Target, a death-on-curing family toxin from a type II toxin-antitoxin system of Thiothrix: MMEFVLLTVEDVEYLHEQVLYPGELVGFAGDKSLAGVLARVENRLAYGLLSDVFELAATYAVVLAVGHVFNDGNKRTAFAAMNISLVLNGIEPTFDVMEAADLMVKAAQGHMDEPALAEWLRQQVYPTA

Starting design, a 93-residue minibinder: MKKRFFGGFLSPAERKSPEEKKEEKEFIKELLKSPEFWEDLKEESEPLYELMKKIYEDMKEDPDEYVEDNIDVLLFLAFRIERRRKKREEKKE

Here is the predicted structure of the unmutated complex.
């Protein structure tokens, strides 16, 4: 019985506003729907496709990075959403900043899938040493 | 103590004045003293409540550093809790 604390549209809009540098554009690109992008996460939960919080966080990261719903700050918003979803579910994330940045670039290019990112997240929090 | 939250990435340091940062820090310090905040946090997520309570106890003698390290997450939580309260008020009928 997997119950996760989820991000709302308003949560992600808040994160987007916070990650922008001066001069960047707030708001949505074209005809994109943030609610639609977040519904992909809820659908995976409803079908029992997410096994733990790391898969949840990775799914937020990928759908937001690939979805390109904002004018600016899509990768930064995806990264923030990933981290906040871990925190909301009681996980303290600690990441190598350079490695995380590389992974977010790959995710935005469609070159990093959710299972791979989830495993990377698990290794950051619970290293096998 | 390890850095566990992502200081600065949510609110680029160059965007806020020293006075704004001080006001946010003081707001959060007062919020953490509120029993109502902790009850609201537990209702949001019991695992997060346990984590934040432990962090708060660990920082008791040096609250300035811990608030600064966690300010972005704490502001997010304050905003989320307020939105939930507002939605509850609107949904009584």
């Amino acid at each position: 019985m997997m119950e996760f604390v989820l991000l709302t549209v308003e949560d992600v809009e808040y994160l987007h506003e916070q990650v922008l540098y001066p001069g960047e554009l707030v708001g949505f690109a074209g005809d994109k729907s943030l609610a639609g992008v977040l519904a992909r996460v809820e659908n995976r939960l409803a079908y029992g496709l997410l096994s733990d919080v790391f898969e949840l966080a990775a799914t937020y990261a990928v759908v937001l990075a690939v979805g390109h719903v904002f004018n600016d700050g899509n990768k930064r918003t995806a990264f923030a959403a990933m981290n906040i979803s871990l925190v909301l579910n009681g996980i303290e994330p600690t990441f190598d900043v350079m490695e995380a940045a590389d992974l977010m670039v790959k995710a935005a290019q469609g070159h990093m899938d959710e299972p791979a990112l989830a495993e990377w997240l698990r290794q950051q929090v619970y290293p096998t040493a | 103590m390890k850095k566990r939250f992502f200081g600065g990435f949510l609110s680029p340091a160059e965007r806020k004045s020293p006075e704004e940062k001080k006001e946010e820090k003081e707001f959060i310090k007062e919020l953490l003293k509120s029993p109502e905040f902790w009850e609201d946090l537990k209702e949001e997520s019991e695992p997060l409540y346990e984590l934040m309570k432990k962090i708060y106890e660990d920082m008791k003698e040096d609250p300035d550093e811990y608030v600064e390290d966690n300010i972005d997450v704490l502001l997010f939580l304050a905003f989320r809790i307020e939105r939930r309260r507002k939605k509850r008020e609107e949904k009584k009928e």

The site spans two target helices and their neighboring loops. It combines acidic E10 and D11 with a largely hydrophobic surface that includes Y14, L15, I84, V87 and L88. The binder meets it with an N-terminal loop, helix 3 and helix 4. All structures and outcomes here come from computational predictions of the interface, not from measurements.

Each trial modifies the parent, the best design so far. Residues belong to the binder unless assigned to the target.

## Trial 1

Loop residues K3 and R15 graze the target, K3 at T94 and R15 at E17, Q18 and L20. E20 in helix 1 has no steady contact. R83 in helix 4 hydrogen-bonds to target T8, packs against E10 and forms a salt bridge with D11. If only variants that improve binding are worth making, does K3R with R15H, E20V and R83K qualify?

Prediction: It doesn't; binding is about flat, and the parent stays. R3 reaches target E92 and H15 reaches target P22, while K83 only brushes target E10. The gains may offset the loss, or none may matter much.

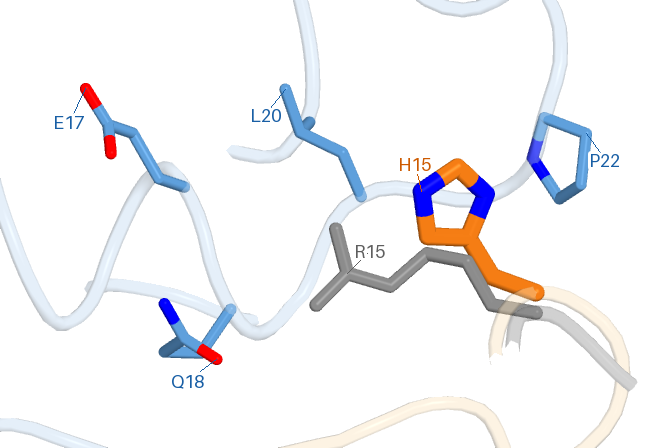
R15H near target E17, Q18, L20 and P22, with the old side chain gray, the new one orange and target residues blue. The close-ups each come from a single predicted structure, whose polar contacts are dashed; the text follows the consensus of the predictions, so the two can differ.

## Trial 2

P47 in helix 3 lightly touches target N89 and G90. Hypothetically, would P47K make binding worse or better?

Prediction: Better, and P47K is carried forward. K47 packs against target N89, and L51 gains contact with target V87. Lysine's longer reach may help, and removing proline may let helix 3 settle against the target.

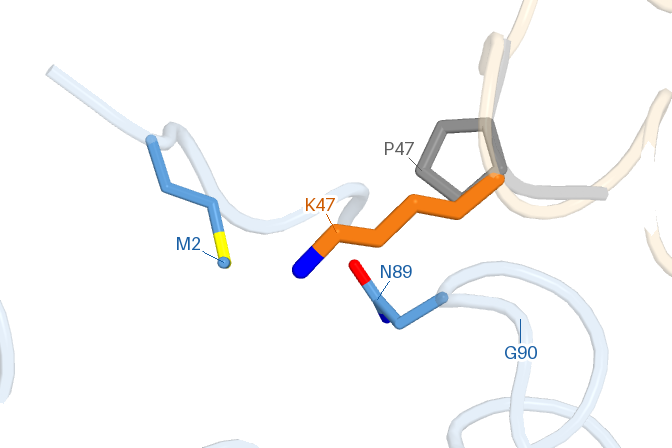
P47K beside target M2, N89 and G90.

## Trial 3

Loop residue F5 packs against target F79 and N83 and makes a backbone hydrogen bond with P93. L48 in helix 3 rests on target V87 and L88. In helix 4, F79 touches target Y14 and K87 forms a salt bridge with target E10. Consider F5H, L48F, F79Y and K87L together. Do they raise, lower or preserve binding?

Prediction: They lower it, so the parent stays. H5 shifts to hydrogen-bond with target E92, and L87 loses steady contact. F48 and Y79 keep their partners, and Y79 adds a hydrogen bond to the target E10 backbone. Lost aromatic packing, the lost salt bridge or crowding at 48 could each contribute.

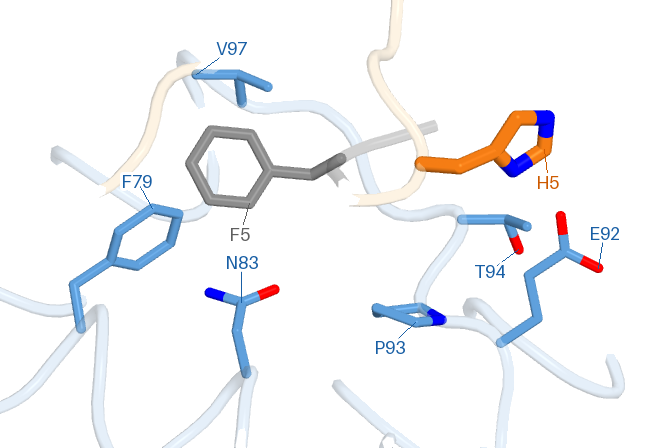
F5H among target F79, N83, E92, P93, T94 and V97.

## Trial 4

In the loop, K3 makes a backbone hydrogen bond with target F95, F5 lies against target F79 and N83, and F9 against target A80 and I84. L51 in helix 3 covers target V87, G90, I91 and E92. Does combining K3M, F5T, F9M and L51A give better affinity than the parent has?

Prediction: No, poorer affinity, and the parent stays. M3 finds target V87 and M9 finds target F79, but T5 and A51 lose steady contact. These shorter side chains probably leave hydrophobic surface uncovered.

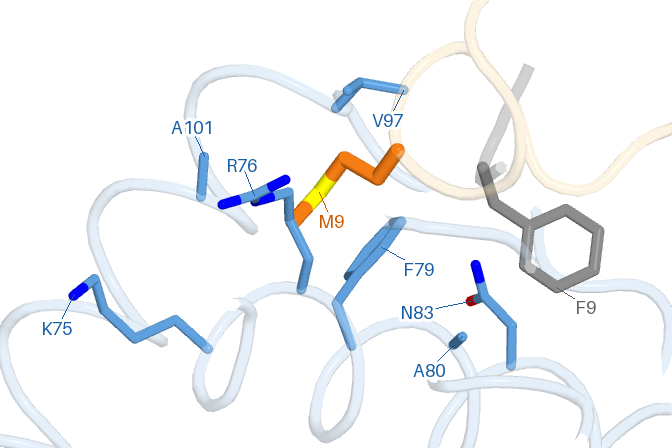
F9M with target K75, R76, F79, A80, N83, V97 and A101.

## Trial 5

R15 in the loop skims target E17, Q18 and L20. Could R15H alone weaken the interaction?

Prediction: Unlikely; it should stay similar, and the parent is kept. H15 only grazes target L20 and P22, so one marginal contact seems to replace another.

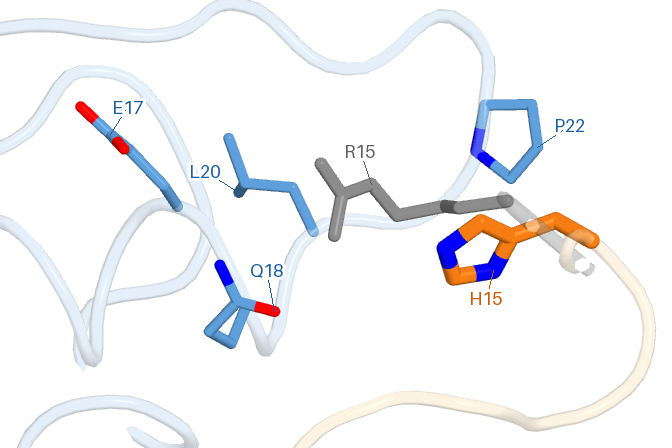
R15H beside target E17, Q18, L20 and P22.

## Trial 6

E44 in helix 2 sits just within reach of target V5. With a budget only for improved binders, does E44M qualify?

Prediction: It doesn't; binding is essentially unchanged, and the parent stays. M44 brushes target V5 and L88, probably burying too little surface for its hydrophobicity to matter.

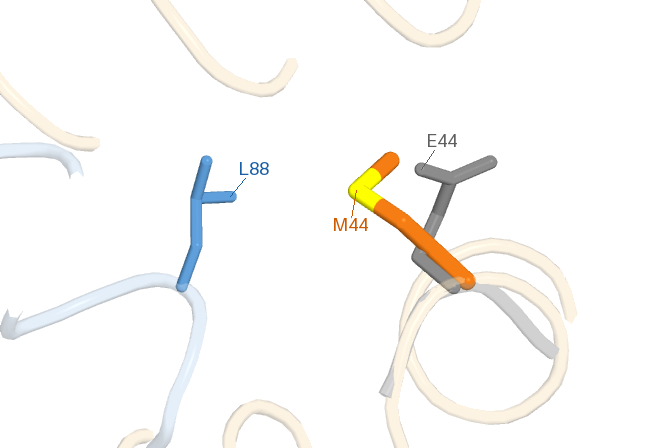
E44M near target L88.

## Trial 7

Loop residue L10 packs against target L15. Would L10I make this binder worse or better at binding?

Prediction: Neither, so the parent is kept. I10 holds target L15 and adds Q18 and I84, while S11 gains a hydrogen bond to the target Q18 backbone. The added contacts bring no clear benefit, and the structure doesn't show why.

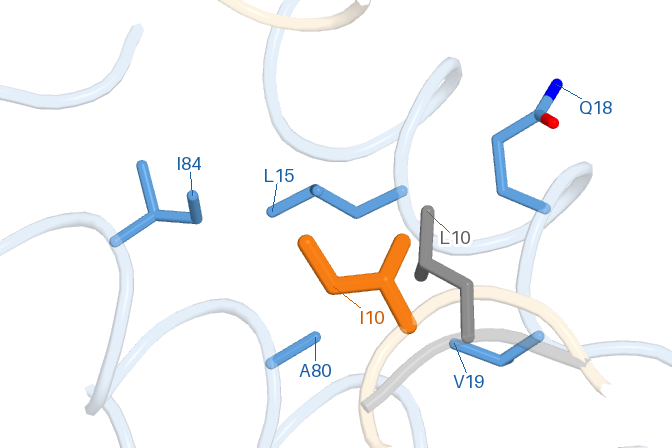
L10I among target L15, Q18, V19, A80 and I84.

## Trial 8

S45, just before helix 3, hydrogen-bonds to the backbone of target L88, and K47 lies against target N89. E46 in helix 3 and I81 in helix 4 have no steady contact. Consider S45N, E46P, K47D and I81L. Does the set raise, lower or preserve binding?

Prediction: It lowers it sharply, and the parent stays. N45 keeps the hydrogen bond, and P46 and L81 remain out of contact. D47 lets go of the target, and L51 loses target V87 and E92. Changes at the start of helix 3 may disturb how the helix seats, though no single substitution can be blamed.

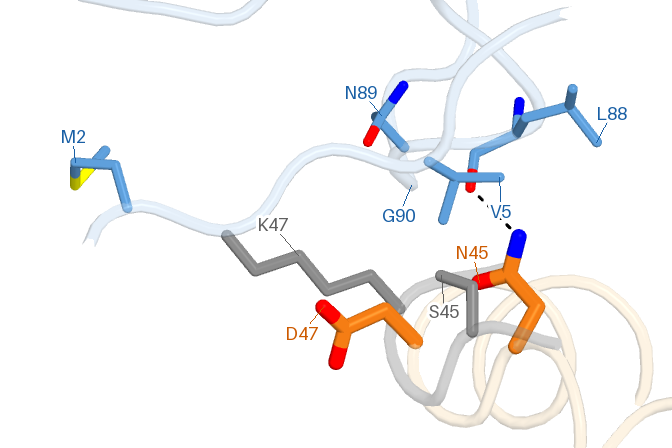
S45N and K47D near target M2, V5, L88, N89 and G90.

## Trial 9

Loop residue E14 rests against target Y21 and P22. Does E14A give better affinity than the parent?

Prediction: No, about equal affinity, and the parent remains. A14 has no steady contact, which suggests that the glutamate's packing at this edge contributes little.

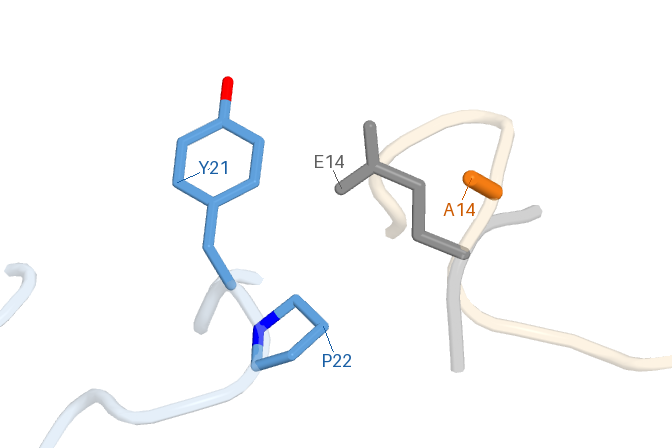
E14A beside target Y21 and P22.

## Trial 10

F6 in the loop packs against target V87, E92 and P93, and L51 spans target V87, G90, I91 and E92. In helix 4, R80 and R83 form salt bridges with target D11, and also touch target L88 and E10, respectively. Could F6D, L51R, R80K and R83E together weaken the interaction?

Prediction: Yes, they likely weaken it greatly, so the parent stays. D6 loses steady contact, and R51 retains only target G90. K80 preserves its salt bridge, but E83 merely grazes target E10. Charges replacing hydrophobic packing, and an acid facing an acidic patch, are both plausible causes.

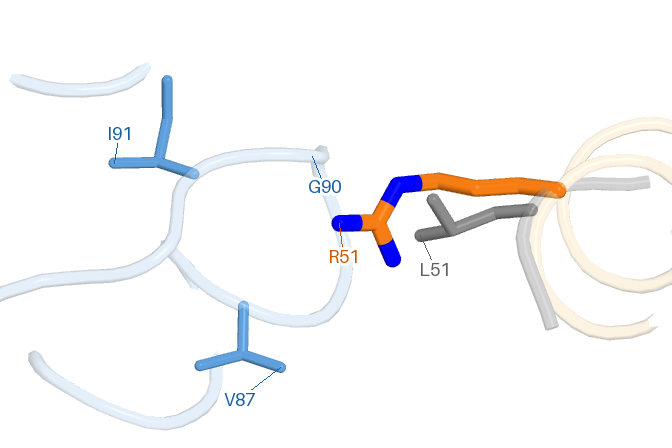
L51R with target V87, G90 and I91, the old binder laid onto the new pose.

## Trial 11

F79 in helix 4 lies against target Y14. If only gains in binding justify the expense, does F79Y qualify?

Prediction: It doesn't; binding is flat, and the parent is kept. Y79 packs against the same tyrosine, so the ring appears to serve equally well with a hydroxyl. This also makes F79Y an unlikely cause of the decline in trial 3.

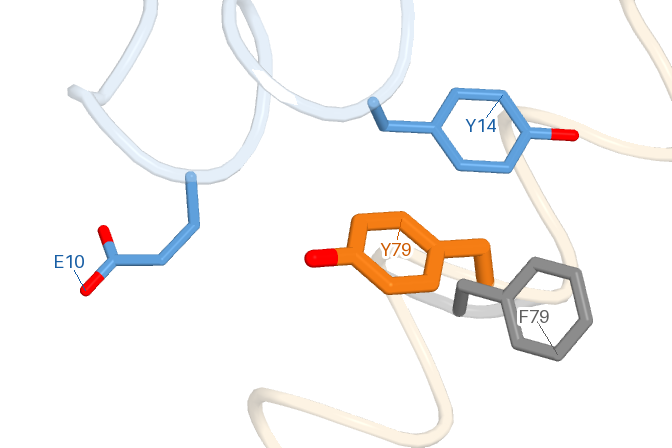
F79Y beside target E10 and Y14.

## Trial 12

S45 hydrogen-bonds to the target L88 backbone, and L51 covers target V87 and G90 through E92. R80 pairs with target D11 and touches L88, while K87 pairs with target E10. Hypothetically, would S45L, L51M, R80Y and K87H make binding worse or better?

Prediction: Far worse, and the parent stays. The variant cannot be placed reliably on the target, so its contacts are unknown. Removing the serine hydroxyl and the charges facing the acidic patch may cost too much polar anchoring at once.

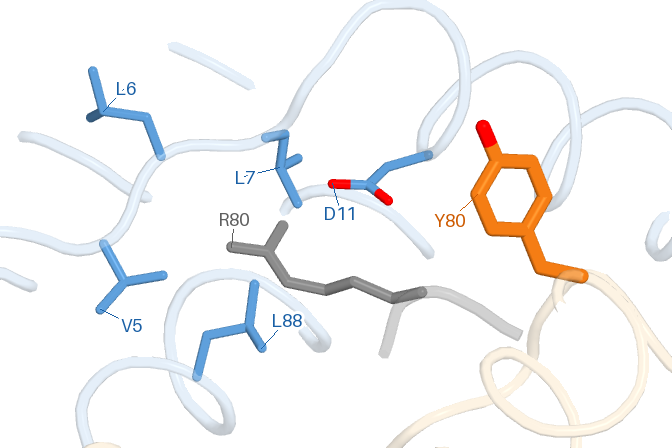
R80Y near target V5, L6, L7, D11 and L88, the variant laid onto the earlier design's pose.

## Trial 13

R83 packs against target E10 and forms a salt bridge with D11. Consider R83I. Does it raise, lower or preserve binding?

Prediction: It preserves it, and the parent remains. I83 gives up the salt bridge but still touches target E10, as F79 now does too. This bridge appears dispensable, perhaps because R80 also pairs with target D11.

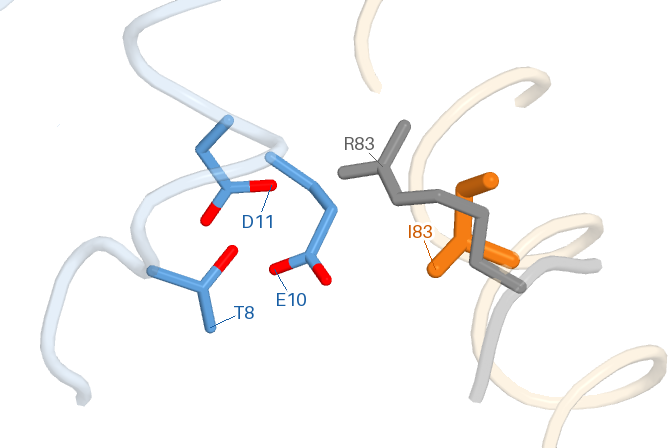
R83I with target T8, E10 and D11.

## Trial 14

F9 in the loop lies on target A80 and I84, and L48 in helix 3 on target V87 and L88. E65 and Y66 in helix 4 have no steady contact. Does combining F9P, L48A, E65L and Y66F give better affinity than the parent has?

Prediction: Yes, better affinity, and all four are carried forward. P9, L65 and F66 make no steady contact, while A48 keeps target L88. F6 now packs against target L15, Q18 and V19. Proline may reshape the loop so that F6 reaches this patch, and alanine may ease the fit of helix 3, but neither is tested alone.

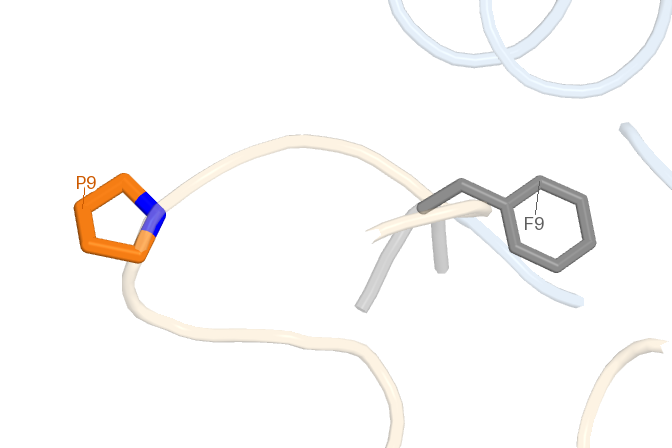
F9P, with the old binder laid onto the new pose and no target residue close enough to draw.

## Trial 15

In this parent's loop, G8 has no steady contact, while R15 hydrogen-bonds to the backbone of target E17 and L20 and packs against Y21 and P22. E44 grazes target V5, and I55 in helix 3 touches target E92. Could G8W, R15M, E44W and I55Y weaken the interaction?

Prediction: Yes, they likely weaken it, so the parent stays. W8 hydrogen-bonds through its backbone to target Y21 and packs against K75, R76, F79, A101 and M104. W44 lies on target V5 and L88, and Y55 keeps target E92. However, M15 retains only target Y21, and R80 loses its hydrogen bond to the target L6 backbone and its packing against L88. These losses may outweigh the added aromatic contact.

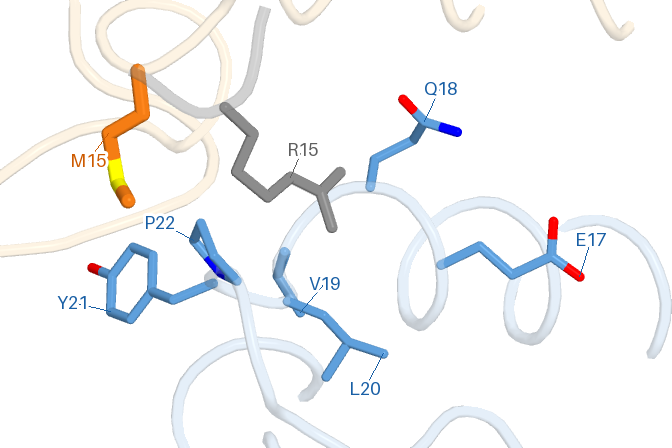
R15M beside target E17, Q18, V19, L20, Y21 and P22.

## Trial 16

I55 touches target E92. In helix 4, L75 skims target Y14, F79 packs against it, and F76 nestles among target D11, Y14, L15, I84 and L88. On a budget reserved for stronger binders, does I55V with L75F, F76L and F79I qualify?

Prediction: It doesn't; binding goes down, and the parent stays. V55 only brushes target E92, while F75 still grazes target Y14 and I79 packs against it. L76 loses target L15 and L88, and F6 leaves target L15, Q18 and V19. Leucine may underfill the space at 76, although the other substitutions could contribute.

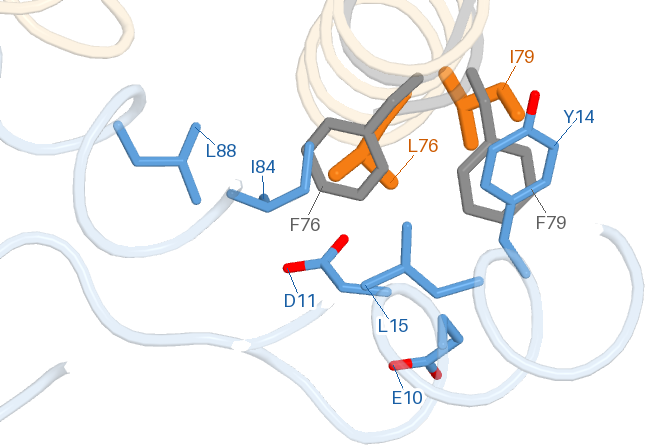
F76L and F79I against target E10, D11, Y14, L15, I84 and L88.

## What the target wants

The best design comes from trial 14 and carries F9P, P47K, L48A, E65L and Y66F. It is predicted to bind far better than the start, with a confidently modelled interface.

Final sequence: MKKRFFGGPLSPAERKSPEEKKEEKEFIKELLKSPEFWEDLKEESEKAYELMKKIYEDMKEDPDLFVEDNIDVLLFLAFRIERRRKKREEKKE

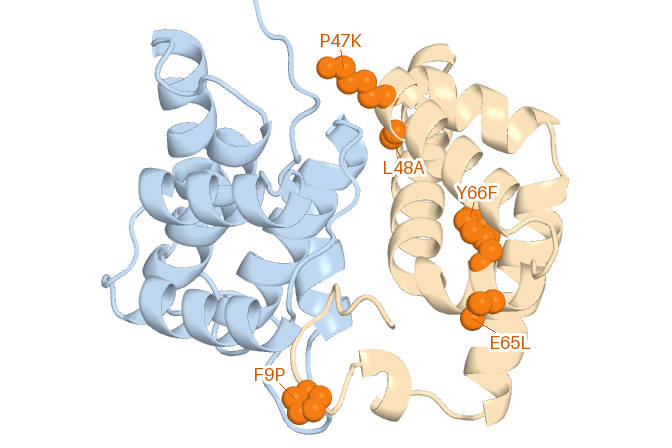
The final complex, with the target pale blue, the binder pale orange and side chains that differ from the start as orange spheres.

The predictions favor a hydrophobic center, with F76 among target Y14, L15, I84 and L88, L51 over target V87 and G90 through E92, and an aromatic residue at 79 against target Y14. In the loop, they favor F5 against target V87 and P93, and F6 against target L15, Q18 and V19, in a design with proline at 9.

Around that center, they favor a basic R80 facing target D11, a small hydrogen-bonding S45 at the target L88 backbone, and K47 against target N89, where alanine suffices at neighboring position 48. R15 is worth keeping once the loop lets it reach the target backbone. Only lysine at 47 shows a gain on its own; the other preferences rest on contacts and grouped substitutions.

Positions 10, 14, 44 and 83 tolerate the single substitutions tried. The predictions argue against shrinking the central hydrophobic side chains or replacing them with charges, placing an acid opposite target E10 and D11, and adding bulky rings at the expense of existing hydrogen bonds.